# Reshaping an antibody interface against a blue copper protein

The target was a bacterial protein containing a blue (type 1) copper domain, and the binder was an antibody Fv.

Target: MPHTLTDDPTKAAKPSDAALPSGAQAWDSGQLNGGQSFSHTFDTPGDYTYFCIPHESLGMVGHITVTP

Starting design: VH: EVQLVESGGGLIQPGGSLRLSCSASEFTLNDGATTWVRQAPGKGLEWVSIITRNDDISYADSVKGRFSISRDDSRNTLYLQMNSLRAEDTAVYYCARYQYYPSIFSPPELFVIWGQGTMVTVSS VL: QSALTQPPSASGSPGQSVTISCTGTRSEFGDYNLLSWYQQHPGKAPKLIISEASIRASGVPARFSGSKSGNRASLTVSGLQTEDEADYYCSSLDLINYVLVFGTGTKVTVL

Predicted starting complex, target first:
């Protein structure tokens, strides 16, 4: 079953499911199947809210805090 | 304790109406999707209706136009309004809450919480 | 809306393996259909045992395994124990149209 790790407000059905600190760029892993991974460098400190595109409706929403 | 509790079942005559409630304790219903599933005595599981976190709503063909699902977030409660009840609607009605838990370090995991059910009997 | 097809029963002695099939349409076995298995003991609510065709739910013993190929899913219970005697249901949740379908159910008997 496909999954994503997505922090792009233009792709979220609910506004609260994607959040970026001021100045941070949106990111999206694209489709991940079992055993695949995604790397992303967090240059901007702050609070991130991300979601899975196929499973947003089932509450697949996560939170990351990046410290300076 | 983390649980779902259904209520509102009972004995009703054909053509009658009932409203079922499903209350969540120690978690938020709208963090995931919620569904009604029924089971007639001695029979299998039958899906009735779903409301997702994004307010998508669907019904089984057998209940369309007669049943209405809703969720009251301030009361943390799921409802099923059942109108024009028929004998074939006789069943135990369960509510269930589906939630995926994300992880950046491990595969995501689905959790499903079920209530214990409430009995609806439609009989003359 | 048709139920997914399962055998009505299956049986085995303690320590043996039992495999239950679940068959549906192409649209019920698409990439965006969440395929799950539930265990139900008499008088109890169902319990999730497998999600995404093959991922065991938390706390479920490793003797439960699932697979999918084409329009067919399988649940295997190896090392059968008396507590595995229950009804088993597959289900498919369409994540595009939000239609949920259960299988017809399989009664597993431990001899």
């Amino acid at each position: 079953m496909p999954h994503t790790l997505t922090d792009d407000p233009t792709k979220a059905a609910k506004p609260s499911d994607a959040a970026l600190p001021s100045g941070a760029q949106a990111w999206d892993s694209g489709q991940l199947n079992g055993g695949q991974s995604f790397s992303h460098t967090f240059d901007t400190p702050g609070d991130y809210t991300y979601f899975c595109i196929p499973h947003e409706s089932l509450g697949m929403v996560g939170h990351i805090t990046v410290t300076p | 304790e983390v649980q779902l509790v259904e209520s509102g079942g009972g004995l009703i005559q054909p053509g009658g109406s009932l409203r079922l409630s499903c209350s969540a304790s120690e978690f938020t219903l709208n963090d995931g999707a919620t569904t009604w599933v029924r089971q007639a005595p001695g029979k299998g599981l039958e899906w009735v209706s779903i409301i997702t976190r994004n307010d998508d709503i669907s019904y089984a063909d057998s209940v369309k136009g007669r049943f209405s699902i809703s969720r009251d977030d301030s009361r943390n409660t799921l409802y099923l309004q059942m109108n024009s009840l028929r004998a074939e609607d006789t069943a135990v009605y369960y509510c269930a809450r589906y939630q995926y838990y994300p992880s950046i370090f491990s595969p995501p995991e689905l959790f499903v919480i079920w209530g214990q059910g409430t009995m609806v009997t439609v009989s003359s | 809306q048709s139920a997914l097809t399962q055998p009505p029963s299956a049986s085995g002695s303690p320590g043996q393996s039992v495999t239950i099939s679940c068959t549906g349409t192409r649209s019920e076995f698409g990439d965006y259909n969440l395929l799950s298995w539930y265990q139900q003991h008499p008088g109890k609510a169902p319990k999730l045992i497998i999600s995404e065709a093959s991922i065991r739910a938390s706390g479920v013993p490793a003797r439960f395994s699932g697979s999918k190929s084409g329009n067919r899913a399988s649940l295997t219970v190896s090392g059968l124990q008396t507590e595995d005697e229950a009804d088993y249901y597959c289900s498919s949740l369409d994540l595009i149209n939000y239609v949920l379908v259960f299988g017809t159910g399989t009664k597993v008997t431990v001899l």

Residues are numbered sequentially along each chain, not by an antibody convention. All structures and all judgments of binding were computed, not measured.

The starting design gathered around the target's His55–Met60 loop. Heavy-chain Arg53 and Tyr100 hydrogen-bonded to its backbone, while heavy-chain Pro102 lay against the target's Met60 and Val61. The light chain covered the target's N-terminus and also reached the loop.

## Step 1

The heavy chain received histidine in place of Arg53, methionine in place of Tyr100 and phenylalanine in place of Pro102, and the light chain aspartate in place of Leu100. Introducing these greatly raised predicted affinity, and all were carried forward.

Heavy-chain Phe102 extended proline's reach to the target's Leu5, Tyr50, Phe51, Cys52 and Gly62, a largely hydrophobic patch suited to an aromatic ring. Heavy-chain His53 traded a salt bridge with the target's Asp17 for a hydrogen bond and removed a positive charge near its Lys14. Heavy-chain Met100 preserved the backbone bond to the target's Leu58, and light-chain Asp100 made no steady contact. No substitution could be credited alone.

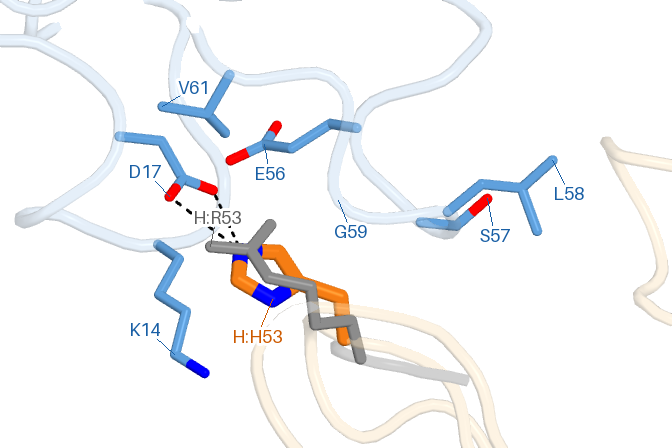
Heavy-chain histidine (orange) in place of Arg53 (gray), with target residues including Lys14, Asp17 and Ser57 in blue. The close-ups each come from a single predicted structure, whose polar contacts are dashed; a bond that most other predictions lack is treated as absent in the text.

## Step 2

After glycine in place of heavy-chain Asn54, phenylalanine in place of light-chain Leu34 and leucine in place of light-chain Tyr98, the binder was predicted to bind about as before. The working design stood.

The phenylalanine added packing on the target's His55 and Leu58, while the other two positions let go of its Ser57. Gains and losses may have cancelled.

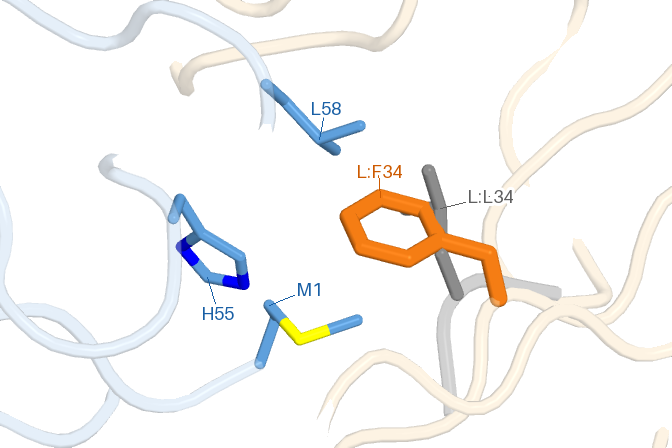
Light-chain phenylalanine in place of Leu34, with target Met1, His55 and Leu58.

## Step 3

With aspartate in place of light-chain Ile96, the binder was expected to bind about as tightly, and the substitution was not kept. Neither side chain steadily touched the target, which probably explains why a new charge mattered so little.

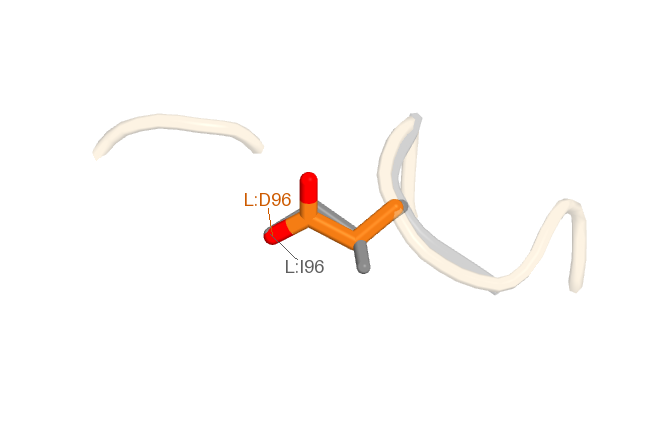
Light-chain aspartate in place of Ile96, with no target residue close enough to draw.

## Step 4

Glutamine in place of heavy-chain Asn30, tryptophan in place of heavy-chain Gly32 and isoleucine in place of light-chain Leu95 gave reason to expect weaker binding, and were dropped.

The glutamine lost a hydrogen bond to the target's Lys14. The isoleucine gained the target's Pro54 but left its Met1 and Leu58. New contacts, including tryptophan's with the target's Gly59, apparently did not compensate.

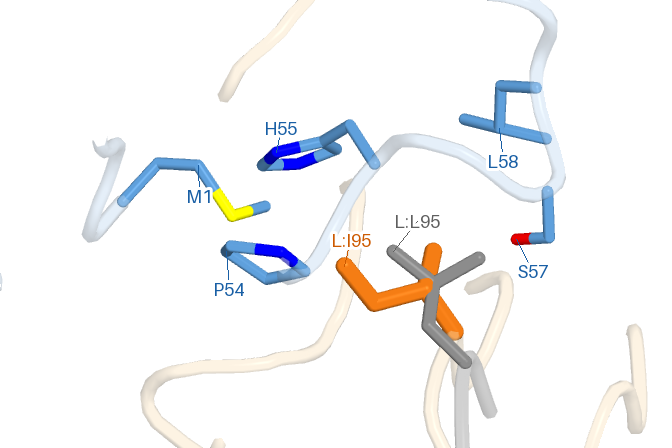
Light-chain isoleucine in place of Leu95, with target Met1, Pro54, His55 and Leu58.

## Step 5

Arginine in place of heavy-chain Asp31, glutamine in place of heavy-chain His53 and threonine in place of light-chain Tyr98 were computed to rank level with the working design, which remained.

The glutamine preserved hydrogen bonds to the target's Asp17, Glu56 or Ser57 region, bonding to all three but packing less widely than histidine. A neutral polar side chain thus seemed acceptable there. The arginine only grazed the target, and the threonine lost contact with its Ser57.

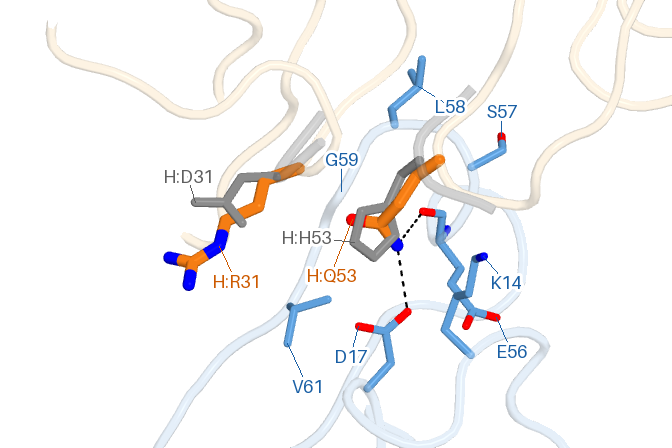
Heavy-chain glutamine in place of His53 and arginine in place of Asp31, with target Asp17, Glu56, Ser57 and Leu58.

## Step 6

The heavy chain took arginine in place of His53, phenylalanine in place of Asn54 and tyrosine in place of Met100, and the light chain tyrosine in place of Asn33. Predicted binding was reduced, and none was kept.

The arginine regained its salt bridge with the target's Asp17 but again brought positive charge near its Lys14, a possible cost. The phenylalanine touched more of the target than asparagine had, and both tyrosines left their positions' contacts unchanged.

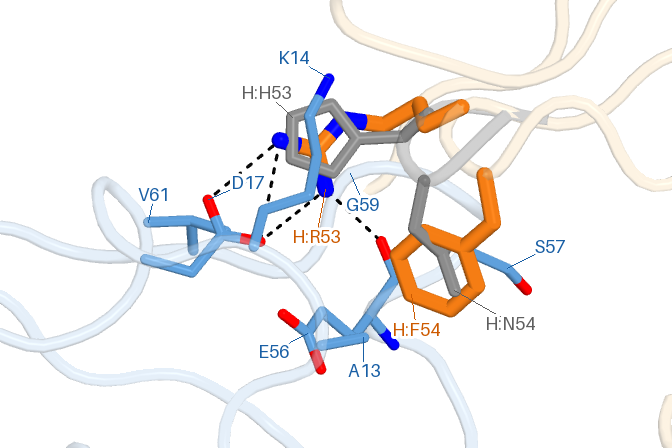
Heavy-chain arginine in place of His53 and phenylalanine in place of Asn54, with target Ala13, Lys14, Asp17 and Ser57.

## Step 7

Threonine went in place of both heavy-chain His53 and Pro108, with tryptophan in place of light-chain Tyr32 and asparagine in place of light-chain Tyr98. Introducing them lowered predicted affinity, so they were discarded.

Heavy-chain Thr53 seemed too short to reach the target's Lys14 and Asp17, and the asparagine scarcely met its Ser57. The other two positions kept their partners.

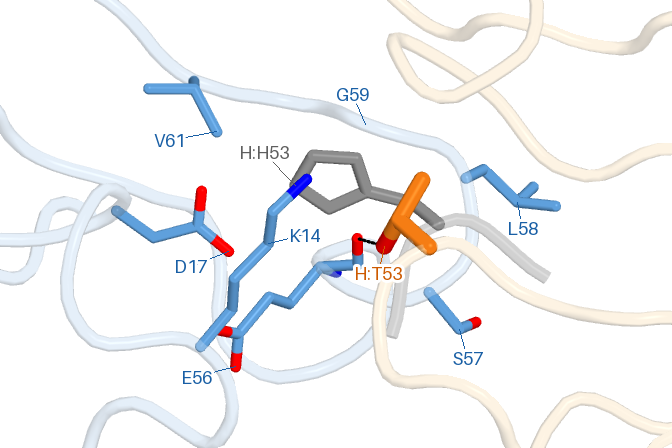
Heavy-chain threonine in place of His53, with target Lys14, Asp17, Glu56 and Ser57.

## Step 8

After valine in place of heavy-chain Asn54, the binder was predicted to bind tighter, and this became the working design.

Valine kept the contacts with the target's Ala13 and Ser57 and added its Glu56. Since this substitution came alone, the gain belonged to it. A compact nonpolar group may have fitted here without the cost of stripping water from an amide.

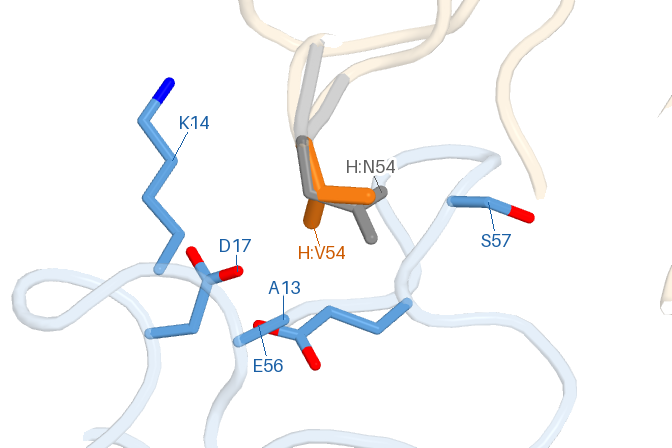
Heavy-chain valine in place of Asn54, with target Ala13, Glu56 and Ser57.

## Step 9

The heavy chain received asparagine in place of Asp31, valine in place of Thr52, and leucine in place of both Val54 and Phe102. With these, the binder was expected to bind less tightly, and they were rejected.

Heavy-chain Leu102 no longer reached the target's Cys52, perhaps filling the patch less well than a ring. The other three kept their contacts, but heavy-chain Gln99 lost a hydrogen bond to the backbone of the target's Gly59.

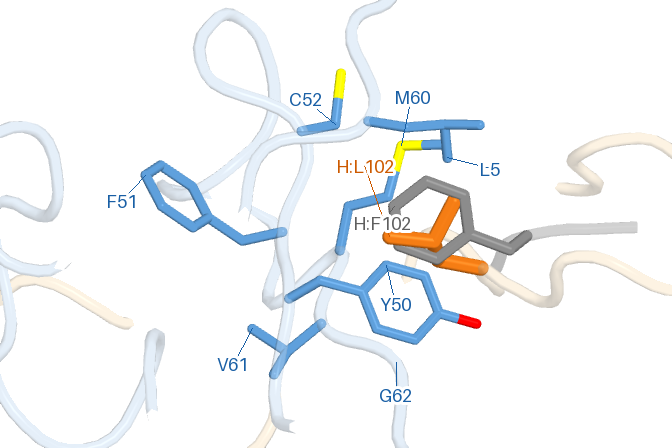
Heavy-chain leucine in place of Phe102, with target Leu5, Tyr50, Cys52 and Met60.

## Step 10

The heavy chain took phenylalanine in place of Tyr101 and isoleucine in place of Pro108, and the light chain glutamate in place of Tyr32 and tyrosine in place of Leu34. There was reason to expect neither stronger nor weaker binding, so the working design stayed.

The isoleucine exchanged the target's Met60 for Met1, while both new aromatics kept the old contacts. The glutamate abandoned the target's Pro2 and Pro54, suggesting that this packing was dispensable.

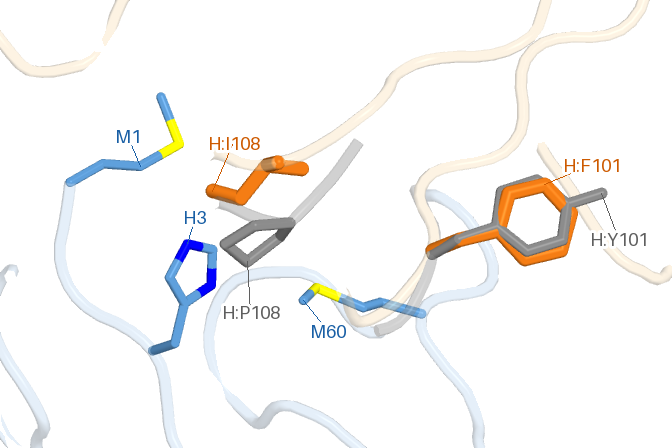
Heavy-chain isoleucine in place of Pro108 and phenylalanine in place of Tyr101, with target Met1, His3 and Met60.

## Step 11

The heavy chain received glutamate in place of Asn30, aspartate in place of His53 and lysine in place of Val54, and the light chain tryptophan in place of Tyr32. The computed ranking put this far below the working design, and it was dropped.

The aspartate sat near the target's Asp17, plausibly replacing a hydrogen bond with repulsion. The glutamate lost the bond to the target's Lys14, while the lysine and tryptophan retained their positions' partners.

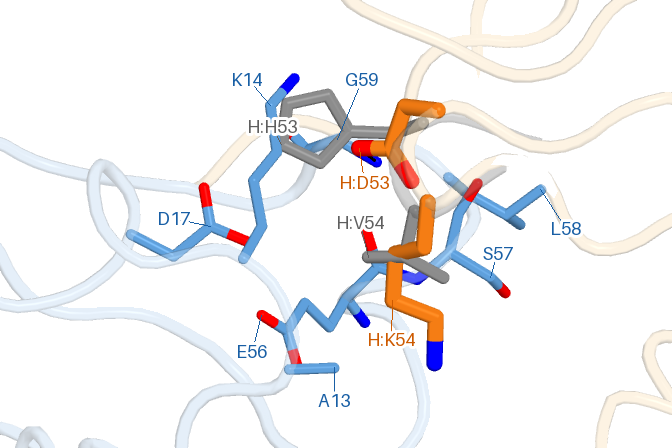
Heavy-chain aspartate in place of His53 and lysine in place of Val54, with target Lys14, Asp17 and Glu56.

## Step 12

Predicted binding after asparagine in place of heavy-chain Pro108 was essentially unchanged, and the working design was retained. Both residues rested on the target's His3 and Met60, so proline's rigid ring seemed unnecessary.

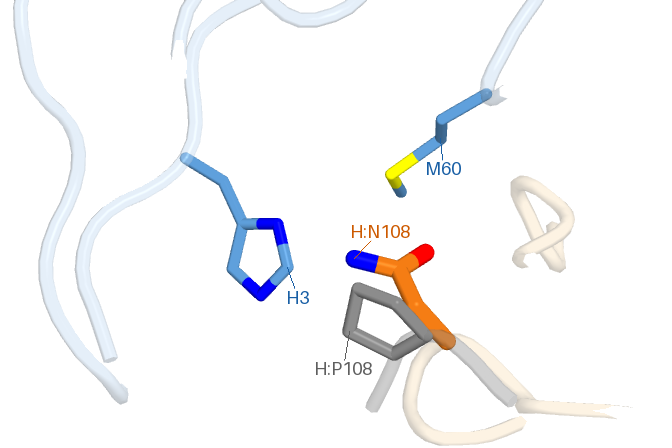
Heavy-chain asparagine in place of Pro108, with target His3 and Met60.

## Step 13

Introducing lysine in place of heavy-chain His53, methionine in place of light-chain Leu34 and phenylalanine in place of light-chain Leu93 lowered predicted affinity. None was kept.

The lysine formed a salt bridge with the target's Asp17 but lost histidine's contacts with its Lys14 and Glu56. Both light-chain newcomers met the target's Leu58 while heavy-chain Met100 lost it, possibly through crowding.

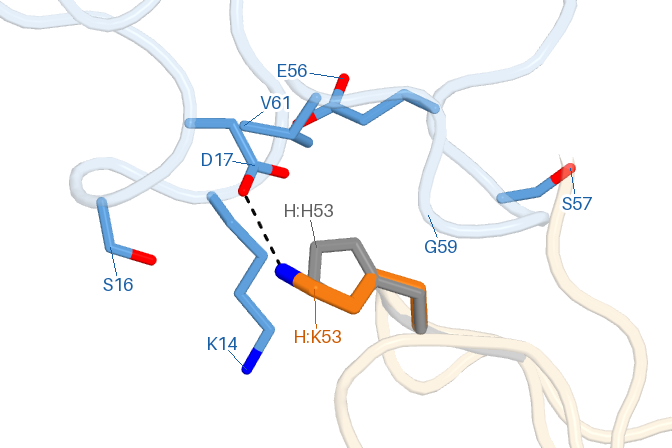
Heavy-chain lysine in place of His53, with target Lys14, Asp17, Glu56 and Ser57.

## Step 14

After glycine in place of heavy-chain Ser103, asparagine in place of heavy-chain Pro108 and glycine in place of light-chain Tyr32, the binder was predicted to bind tighter. All were carried forward.

The asparagine now hydrogen-bonded to the target's His3, and light-chain Asp31 took over contact with its Pro2. Neither glycine steadily touched the target. Because the asparagine alone had changed little, one or both glycines probably helped, perhaps by letting the loops settle differently.

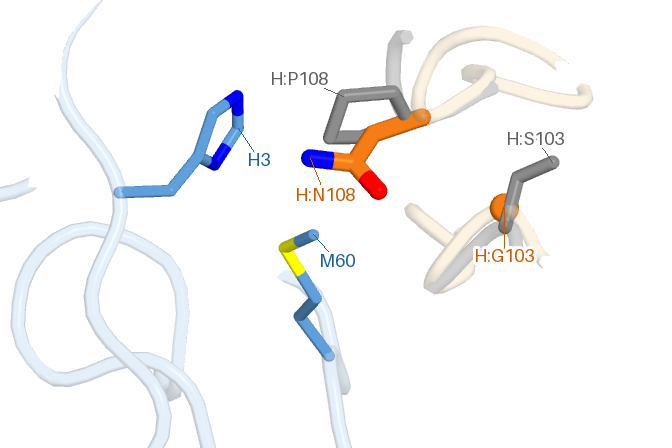
Heavy-chain asparagine in place of Pro108 and glycine in place of Ser103, with target His3 and Met60.

## Step 15

With methionine in place of heavy-chain Val54, glutamate in place of heavy-chain Phe102 and lysine in place of light-chain Glu52, the binder was expected to bind far less tightly. The set was rejected.

The glutamate brought charge into the hydrophobic patch and lost the target's Leu5, Phe51 and Cys52, a likely cause. The methionine kept valine's partners. The lysine hydrogen-bonded to the target's His3, but heavy-chain Asn108 lost that residue.

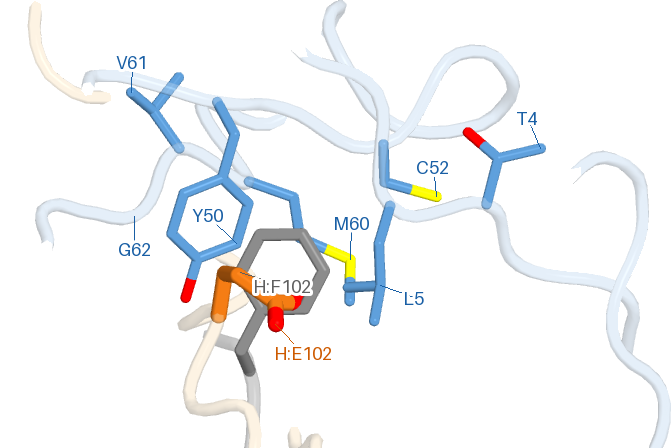
Heavy-chain glutamate in place of Phe102, with target Leu5, Tyr50, Cys52 and Met60.

## What this target asks of a binder

The best design came from step 14, incorporating steps 1 and 8. It was predicted to bind far better than the start, with a confidently modelled interface.

Final design: VH: EVQLVESGGGLIQPGGSLRLSCSASEFTLNDGATTWVRQAPGKGLEWVSIITHVDDISYADSVKGRFSISRDDSRNTLYLQMNSLRAEDTAVYYCARYQMYFGIFSPNELFVIWGQGTMVTVSS VL: QSALTQPPSASGSPGQSVTISCTGTRSEFGDGNLLSWYQQHPGKAPKLIISEASIRASGVPARFSGSKSGNRASLTVSGLQTEDEADYYCSSLDLINYVDVFGTGTKVTVL

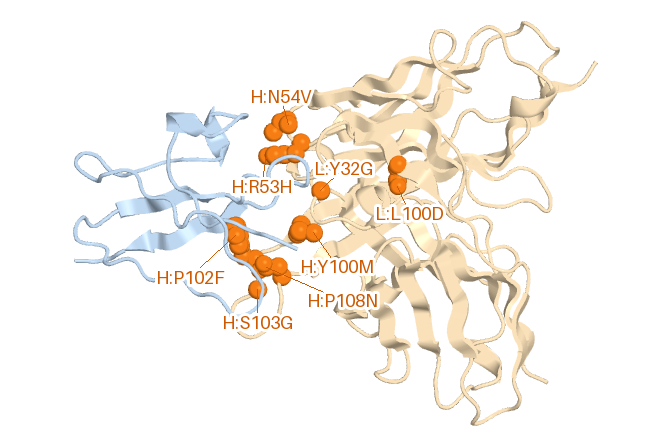
The final complex, with the target pale blue, the binder pale orange and side chains that differ from the start as orange spheres.

The predictions favored an aromatic ring at heavy-chain 102, spread over the target's Leu5, Tyr50–Cys52 and Met60–Gly62. At heavy-chain 53 they favored a neutral hydrogen-bonding side chain long enough to reach the target's Asp17, and at heavy-chain 54 a compact valine. Backbone bonds from heavy-chain 53 and 100 held the target's Ser57 and Leu58. Heavy-chain Asn108 bonded to the target's His3 when accompanied by glycines at heavy-chain 103 and light-chain 32.

The predictions disfavored designs with a charged or short residue at heavy-chain 53, a bulkier one at heavy-chain 54, or leucine or glutamate at heavy-chain 102, although each was tested only alongside other substitutions. Acidic residues at heavy-chain 53 or 102 accompanied the largest predicted losses.